# An antibody Fv against a Thermoleophilaceae transcriptional regulator

The target is a predicted transcriptional regulator from Thermoleophilaceae, or possibly one domain of it.

Target sequence: MAAPKKELDFSGELQNAVMAAVWELGEAKVDDVRNLLPRRRRPAYNTVQTVMNRLVERGLLKRTRQGNAYVYSAKLAEAEYLARTIQTRLAGASPSARRAVLVNLVGELESDDLDELARYANRIRRARGKAGS

Starting antibody Fv: VH: DVQLQESGPSLVKPSQTLSLTCSVTGDSITNGNWSWIRKFPGNRLEYMGYVSIDGKAYYNPSLKSRISITRDTSKNQYYLDLNSVTTEDTATYYCANSGFAYWGQGTLVTVSA VL: DIVLTQSPATLSVTPGNSVSLSCRASQSVSNYLHWYQQKSHESPRLLIKYAKILDSGIPSRFRGRGRGTRFRLSINSVETEDFGMYFCQQSKSSPTTFGGGTKLEIK

Folding the sequences together gives this model.
């Protein structure tokens, strides 16, 4: 039987929605993830399951058998996932463009976030100096 | 637009089998899991069970010896059979999708001699 | 089975005022707690899923809170179409179970 009116693109949009649902729920079966997707053009169960199993193969989710279904949880925190995505987008950029983008993003931070980033940057510098000494 | 509609008899005699059909439009029943729920007089809701995407059924243990949920993918319908009914099975019966976002209108089934 | 206890059984309110309905689970259901509205002669309508997420098309005056064993549904500025029965339902443990309901009625 043909699916309802065309489903959302599966390469990026559905993957992101699945990861968001799993982070929201902590642990989730396929149907729990599916319940958090938009009702309009909601992907079929098999489609969501395929994406979730692909994410397991890629190391972004893990699954365990519980009774008659698999339960999935995230292997990466949201911040780690976002960092990988950003790094991928920046991978083809020149060193100067990449630096300019990072400077602009830092400039947009709220004061509390900027202070935390500064503390983290200092910790990294100290760790690198300690390893070199 | 997913729509569900229950059909079947409104009166069943004790000891007989209650048989209901849920007709689904706007989605294929092979795309998800599909449930039966009933509401007794006095507003108590009871989850009865579901048929899964692969055609297997799962039941509330309180009903396991009496209940059967099946489907016919060519008609896009799924079914409830509840054996050996008593007057305590009088209720409004609903079909619903998993997640319970879409419900049928409900059908009152009275079990009476 | 996980027992869900809803309180109060009946809640009378004048339209425009706000209310809060309670659901207590006999053991933790994490955030796997959902809320439904059912008006006379209608089917249940999903309002809130996973404790706090509004279903599509549900007005923002509805709000859910809670985790574990204690949950609340709030309705800010009750409107006349809000009167009816409200049920909670847990999906953490098989079999899924429903609360006994709270009737919201006009004062």

All structures and binding effects described here, however plausible, are computed rather than measured.

## The light-chain loops and heavy-chain position 31

The first mutant combines L:Tyr32Arg, L:Tyr50Val and L:Asp55Arg and, modelled with the target, is seemingly a far weaker binder than the starting design. (H: and L: mark the antibody's heavy and light chains, target residues have no prefix, and numbering is sequential along each chain.) Originally, L:Tyr32 in CDR-L1 lies against Asp32 and hydrogen-bonds to the Glu27 backbone. In CDR-L2, L:Tyr50 rests on Leu25, Asp32, Asn35 and Leu36 and hydrogen-bonds to Asp32 and Asn35, while L:Asp55 forms a salt bridge with Arg39. The mutant has no reliable placement, but valine cannot supply those hydrogen bonds, and L:Arg55 would probably repel Arg39.

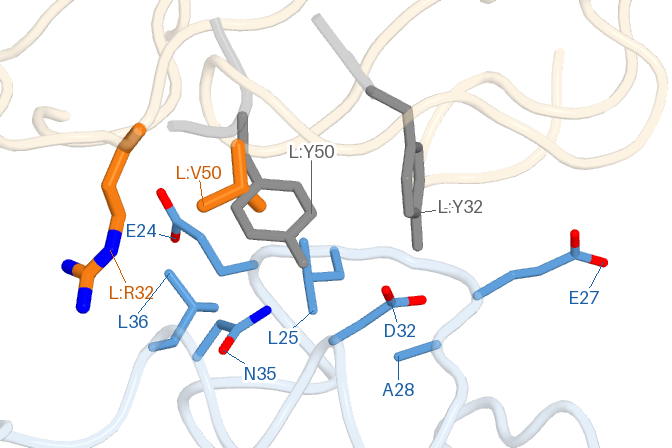
L:Tyr50Val and L:Tyr32Arg near Leu25, Glu27, Asp32, Asn35 and Leu36, with old side chains gray, new ones orange and target residues blue. Dashes in these pictures mark polar contacts in a single prediction; the description keeps to bonds found in a majority of the models.

Following H:Asn31Glu, the complex is predicted to be less stable. This CDR-H1 residue still lies against Ala44, and its backbone still hydrogen-bonds to Arg34. However, its backbone-to-backbone bond with Tyr45 disappears, as does the bond from H:Asn33 to Asp31. The new carboxylate gains no salt bridge with Arg34, so it seems to disturb the loop without compensation.

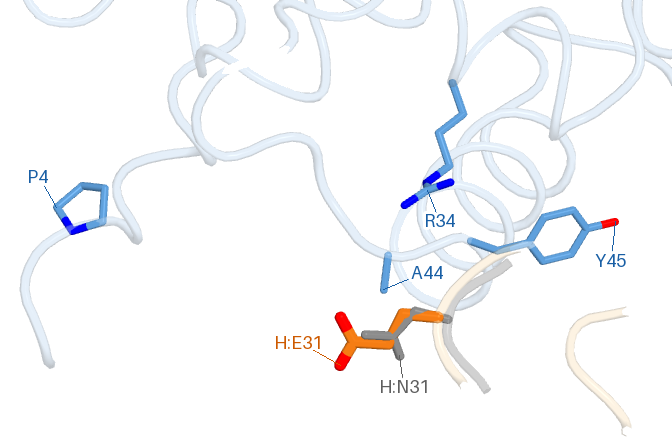
H:Asn31Glu beside Arg34, Ala44 and Tyr45.

The mutant with L:Tyr32Val, L:Tyr50Ile and L:Ile53Met is predicted to lose much of its affinity. No dependable complex emerges. Aliphatic side chains cannot reproduce the tyrosines' hydrogen bonds, which may explain the loss, although the replacement of L:Ile53, which lies against Glu24 and Leu36, could also contribute.

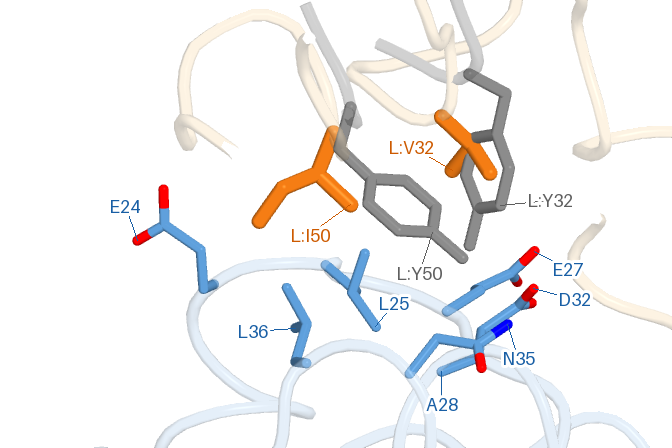
L:Tyr50Ile and L:Tyr32Val near Leu25, Glu27, Asp32, Asn35 and Leu36.

## Around Asp31, Asp32 and Arg34

With H:Ser98Arg in place, predicted binding is weaker than for the starting design, still the best design so far. The serine, in CDR-H3, hydrogen-bonds to Asp31, whereas the arginine only grazes it. Opposite charges are not enough: a short hydroxyl side chain apparently suits a spacing that the long arginine does not.

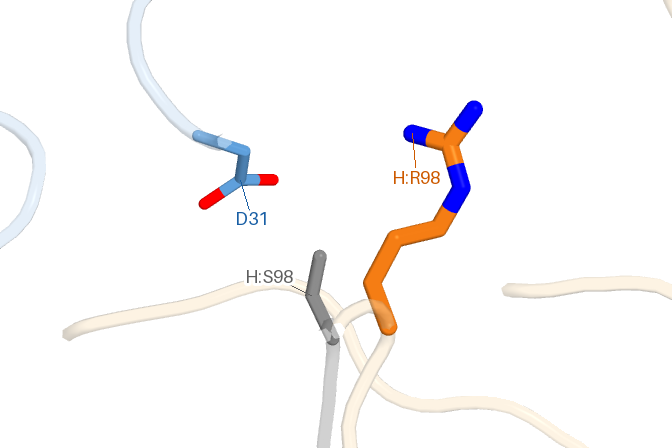
H:Ser98Arg beside Asp31.

The computed affinity conferred by L:Tyr32Leu, L:Ile53Asp and L:Ser56Lys trails far behind that of the starting design. The mutant's position on the target is uncertain, so any explanation is tentative. Leucine cannot make the tyrosine's bond to Glu27, aspartate puts a negative charge near Glu24, and lysine puts a positive one where L:Ser56 brushed Arg39.

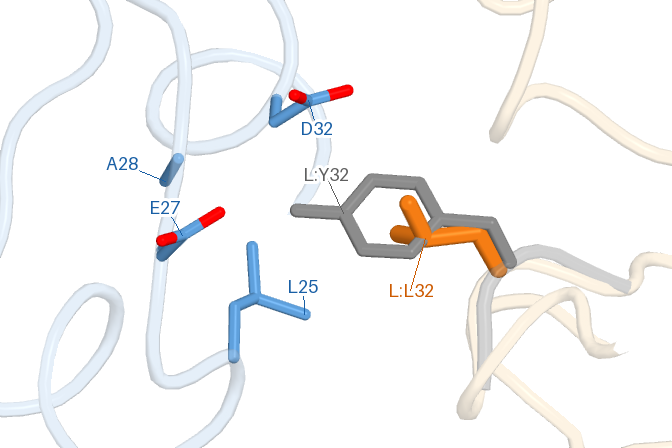
L:Tyr32Leu, overlaid on the earlier design's pose, near Leu25, Glu27, Ala28 and Asp32.

Under H:Asn31Arg, predicted affinity goes up, and this mutant becomes the best design so far. The arginine keeps the backbone bonds to Arg34 and Tyr45 and the contact with Ala44, and adds a hydrogen bond to the Arg42 backbone. That bond, within reach of a long donor side chain, appears to outweigh the like charge of nearby Arg34.

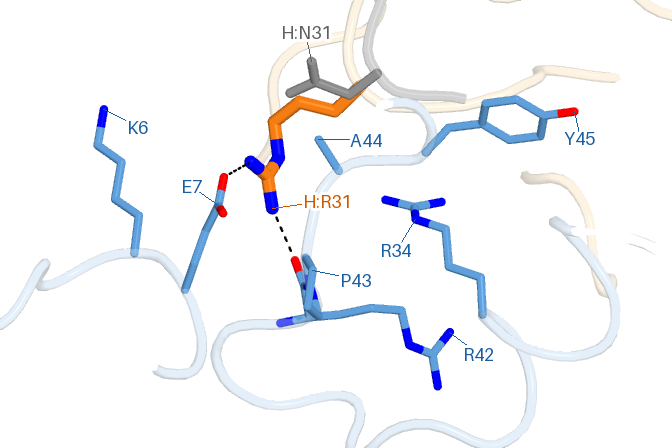
H:Asn31Arg among Glu7, Arg34, Arg42, Ala44 and Tyr45.

## The contacts with Glu24 and Tyr45

The L:Lys52Arg mutant, modelled in complex with the target, is seemingly no different as a binder, and the substitution is not kept. Both residues form a salt bridge from CDR-L2 to Glu24, suggesting that either positive group serves.

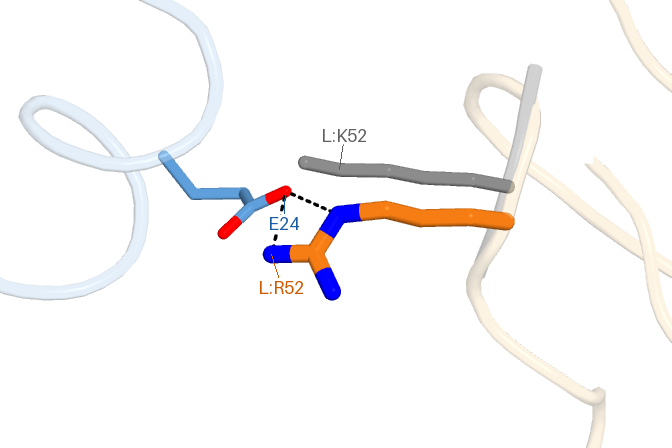
L:Lys52Arg beside Glu24.

Following H:Tyr102Phe, L:Ile53Thr and L:Ser56Thr, the modelled complex is less stable than that of the best design so far. In CDR-H3, phenylalanine lies against Arg39 as tyrosine did, and L:Thr56 only skims that residue. The smaller L:Thr53 largely gives up the isoleucine's contacts with Glu24 and Leu36, and the framework residue L:Lys49 also loses its packing against Leu36. Poorer coverage of this leucine is a plausible cause, though no substitution is tested alone.

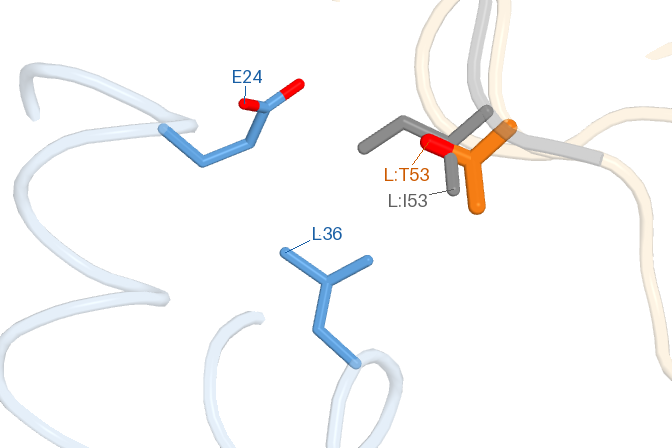
L:Ile53Thr beside Glu24 and Leu36.

The mutant carrying H:Arg31Asn, H:Ile53Leu, H:Ser98Asn and H:Phe100Leu is predicted to lose affinity. Asparagine at H:31 lacks the bonds to Arg34 and Arg42, and H:Asn98 no longer hydrogen-bonds to Asp31. In CDR-H2, H:Leu53 preserves the contact with Tyr45, while neither residue at H:100 touches the target steadily. The missing hydrogen bonds are the likeliest explanation, consistent with the earlier single substitutions at H:31 and H:98.

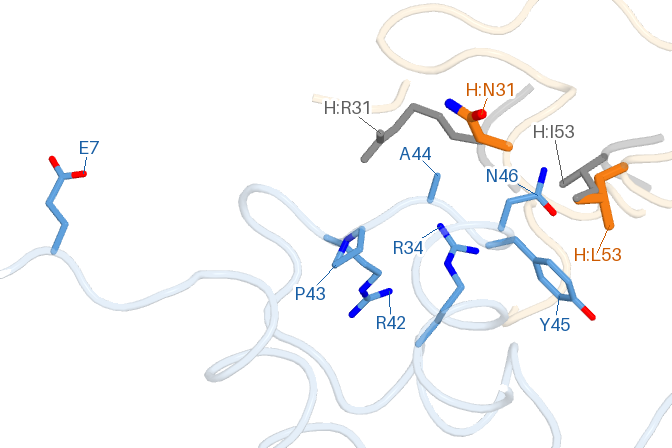
H:Arg31Asn and H:Ile53Leu near Arg34, Arg42, Ala44, Tyr45 and Asn46.

With H:Ile53His, L:Asn31Lys and L:Lys52Arg in place, predicted binding is stronger than for the best design so far, and all three are carried forward. Histidine still lies against Tyr45, and its polar ring adds a hydrogen bond to Asn46. In CDR-L1, lysine bonds to the Glu24 backbone, where asparagine scarcely reached the target. L:Arg52 keeps the salt bridge with Glu24, and the unchanged L:Lys92 gains one with Glu27. Since L:Lys52Arg made little difference alone, the gain probably comes from one or both of the others.

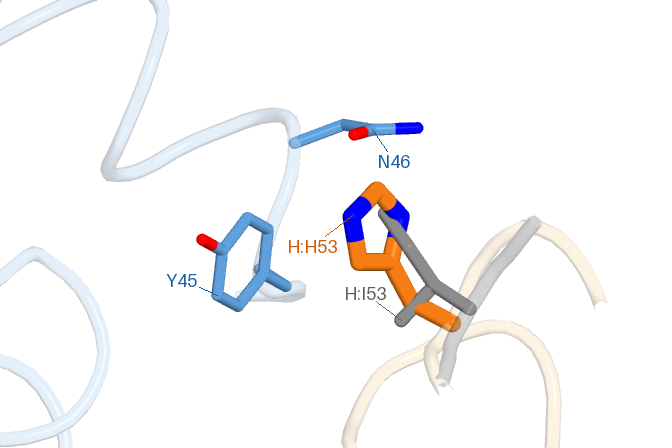
H:Ile53His beside Tyr45 and Asn46.

## The surface from Asp31 to Arg42

The predicted affinity conferred by H:Gly32Glu, H:Tyr50Trp, H:Tyr102Leu and L:Tyr50Arg falls far short of that of the best design so far. No convincing binding mode is found. H:Tyr50 had no steady target contact, but the other changes add a side chain near Arg34 and Tyr45, remove the ring against Arg39, and replace the tyrosine that spans Leu25 to Leu36. Their separate effects cannot be resolved.

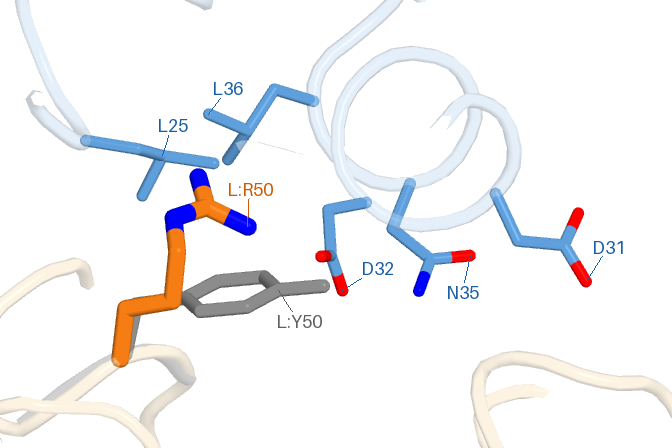
L:Tyr50Arg, overlaid on the earlier design's pose, near Leu25, Asp32, Asn35 and Leu36.

Under H:Gly32Phe, H:Asn33Phe and H:Ser98Tyr, predicted affinity drops sharply. H:Asn33 and H:Ser98 both hydrogen-bonded to Asp31, and neither replacement does. H:Phe33 lies against Tyr45 instead, H:Phe32 only brushes Arg34 and Arg42, and H:Arg31 loses its backbone bond with Tyr45. The bulky rings seem to crowd a region suited to small polar groups.

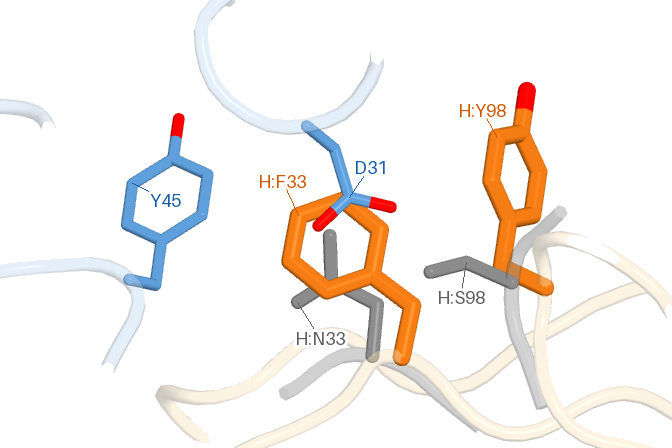
H:Ser98Tyr and H:Asn33Phe near Asp31 and Tyr45.

The mutant with H:Ala101Glu, L:Ser30Gly, L:Tyr32His and L:Leu54Arg is seemingly a stronger binder in the model, and becomes the best design so far. Where the CDR-H3 alanine hardly met Arg39, glutamate lies against it and forms a salt bridge with Arg42. L:His32 preserves the tyrosine's contacts with Glu27 and Asp32, and H:Arg31 gains a salt bridge with Glu7. Positions L:30 and L:54 have no steady target contact before or after. The new charge pairs offer a reasonable explanation, but credit cannot be assigned to one substitution.

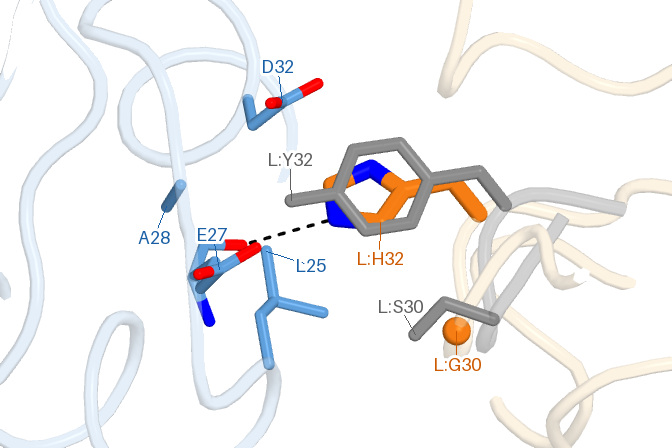
L:Tyr32His and L:Ser30Gly, with Leu25, Glu27, Ala28 and Asp32.

## The Asp32 helix and the segment around Tyr45

Following H:Gly32Tyr, H:Asn97His, H:Tyr102Thr and L:Tyr50Asp, the complex is predicted to be far less stable, with no trustworthy arrangement of the partners. H:Gly32 and H:Asn97 had only marginal contacts, with Arg34 and Arg42 respectively, and both become bulkier. The rings against Arg39 and Leu36 are removed, and L:Asp50 would probably face the like charge of Asp32.

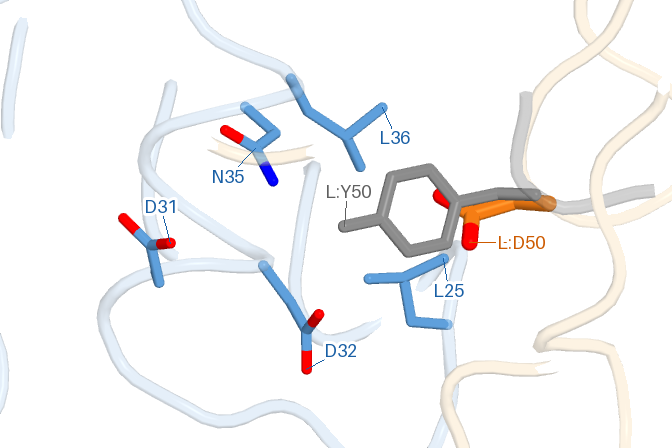
L:Tyr50Asp, overlaid on the earlier design's pose, near Leu25, Asp32, Asn35 and Leu36.

The mutant with H:Arg31Leu, H:His53Met, L:Tyr50Met and L:Ile53Asn is predicted to lose a great deal of affinity. Its new contacts cannot be modelled with confidence. The first three substitutions replace side chains that bond to Glu7, Arg42, Asn46, Asp32 and Asn35 with nonpolar ones, and the fourth alters the contact with Glu24. Both chains probably lose their hold.

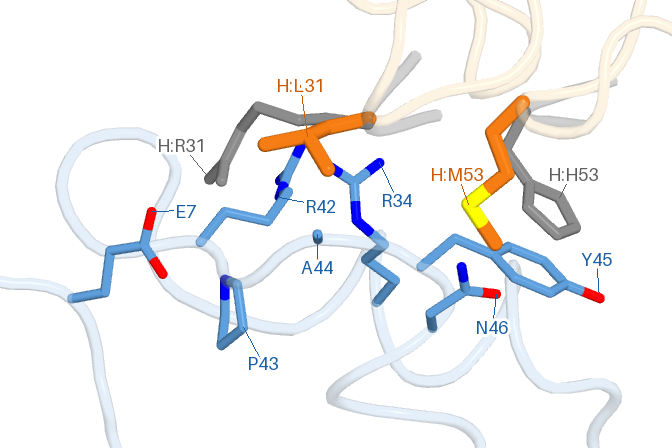
H:Arg31Leu and H:His53Met, overlaid on the earlier design's pose, near Glu7, Arg34, Arg42, Tyr45 and Asn46.

With L:Tyr50Glu alone in place, predicted binding is far weaker than for the best design so far. This single change is enough to leave the complex without a well-defined pose. Glutamate lacks the ring that covers Leu25 and Leu36 and would bring a negative charge toward Asp32. The result suggests that losing this tyrosine also contributed to the large drops in the earlier mutants that replaced it.

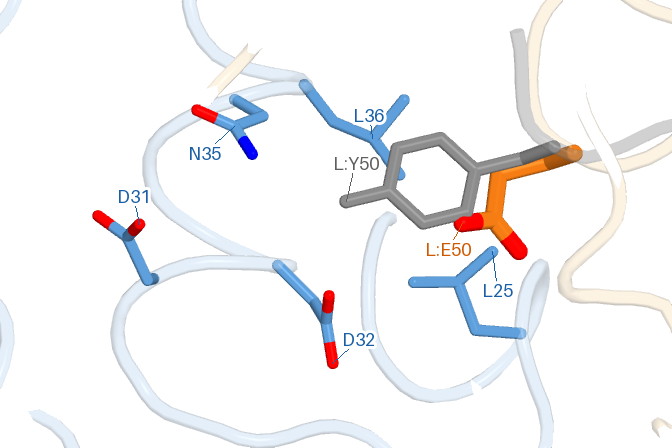
L:Tyr50Glu, overlaid on the earlier design's pose, near Leu25, Asp32, Asn35 and Leu36.

The modelled affinity conferred by H:Arg31Asn, H:His53Pro, H:Ser98Asn and L:His32Arg lies far below that of the best design so far. H:Asn31 gives up the links to Glu7, Arg34 and Arg42, and H:Pro53 keeps the Tyr45 contact but loses the Asn46 bond. H:Asn98 rests against Asp31 but hydrogen-bonds to Asn35 instead. There are gains too: L:Arg32 keeps the Glu27 bond and forms a salt bridge with Asp32, while Arg39 acquires a salt bridge with H:Glu101 and a hydrogen bond with H:Tyr102. These apparently fail to offset the losses.

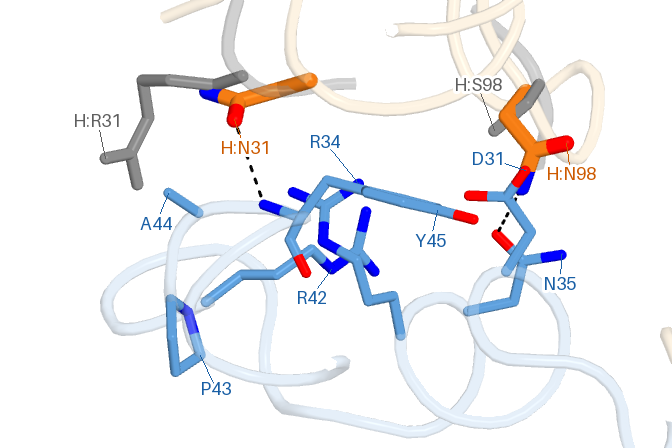
H:Arg31Asn and H:Ser98Asn near Asp31, Arg34, Asn35, Arg42 and Tyr45.

## The whole interface

The best design overall carries H:Asn31Arg, H:Ile53His, H:Ala101Glu, L:Ser30Gly, L:Asn31Lys, L:Tyr32His, L:Lys52Arg and L:Leu54Arg. Its interface is modelled with confidence, and it is predicted to bind far better than the starting design.

Final sequence: VH: DVQLQESGPSLVKPSQTLSLTCSVTGDSITRGNWSWIRKFPGNRLEYMGYVSHDGKAYYNPSLKSRISITRDTSKNQYYLDLNSVTTEDTATYYCANSGFEYWGQGTLVTVSA VL: DIVLTQSPATLSVTPGNSVSLSCRASQSVGKHLHWYQQKSHESPRLLIKYARIRDSGIPSRFRGRGRGTRFRLSINSVETEDFGMYFCQQSKSSPTTFGGGTKLEIK

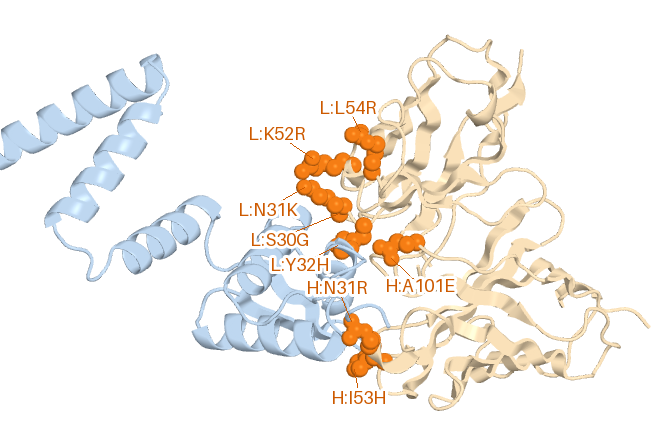
The whole final complex, with the target pale blue, the binder pale orange and side chains that differ from the start as orange spheres.

On the light chain, the predictions favor tyrosine at L:50, with a ring to cover Leu25 and Leu36 and a hydroxyl to bond to Asp32 and Asn35. Tyrosine or histidine at L:32 reaches the Glu27 backbone, and isoleucine at L:53 is best retained. Positive side chains at L:31, L:52 and L:92 complement Glu24 and Glu27, while L:Asp55 pairs with Arg39.

On the heavy chain, they favor arginine at H:31, reaching Glu7 and the Arg42 backbone, and a small hydroxyl at H:98 for Asp31. The best design also has histidine at H:53 for Tyr45 and Asn46, glutamate at H:101 for Arg42, and an aromatic ring at H:102 against Arg39, although these positions were varied only in combination.

The predictions argue against replacing L:Tyr50, placing glutamate at H:31, or crowding H:32, H:33 and H:98 with large side chains. Charge complementarity appears to help only where the side chain fits and the existing hydrogen bonds survive.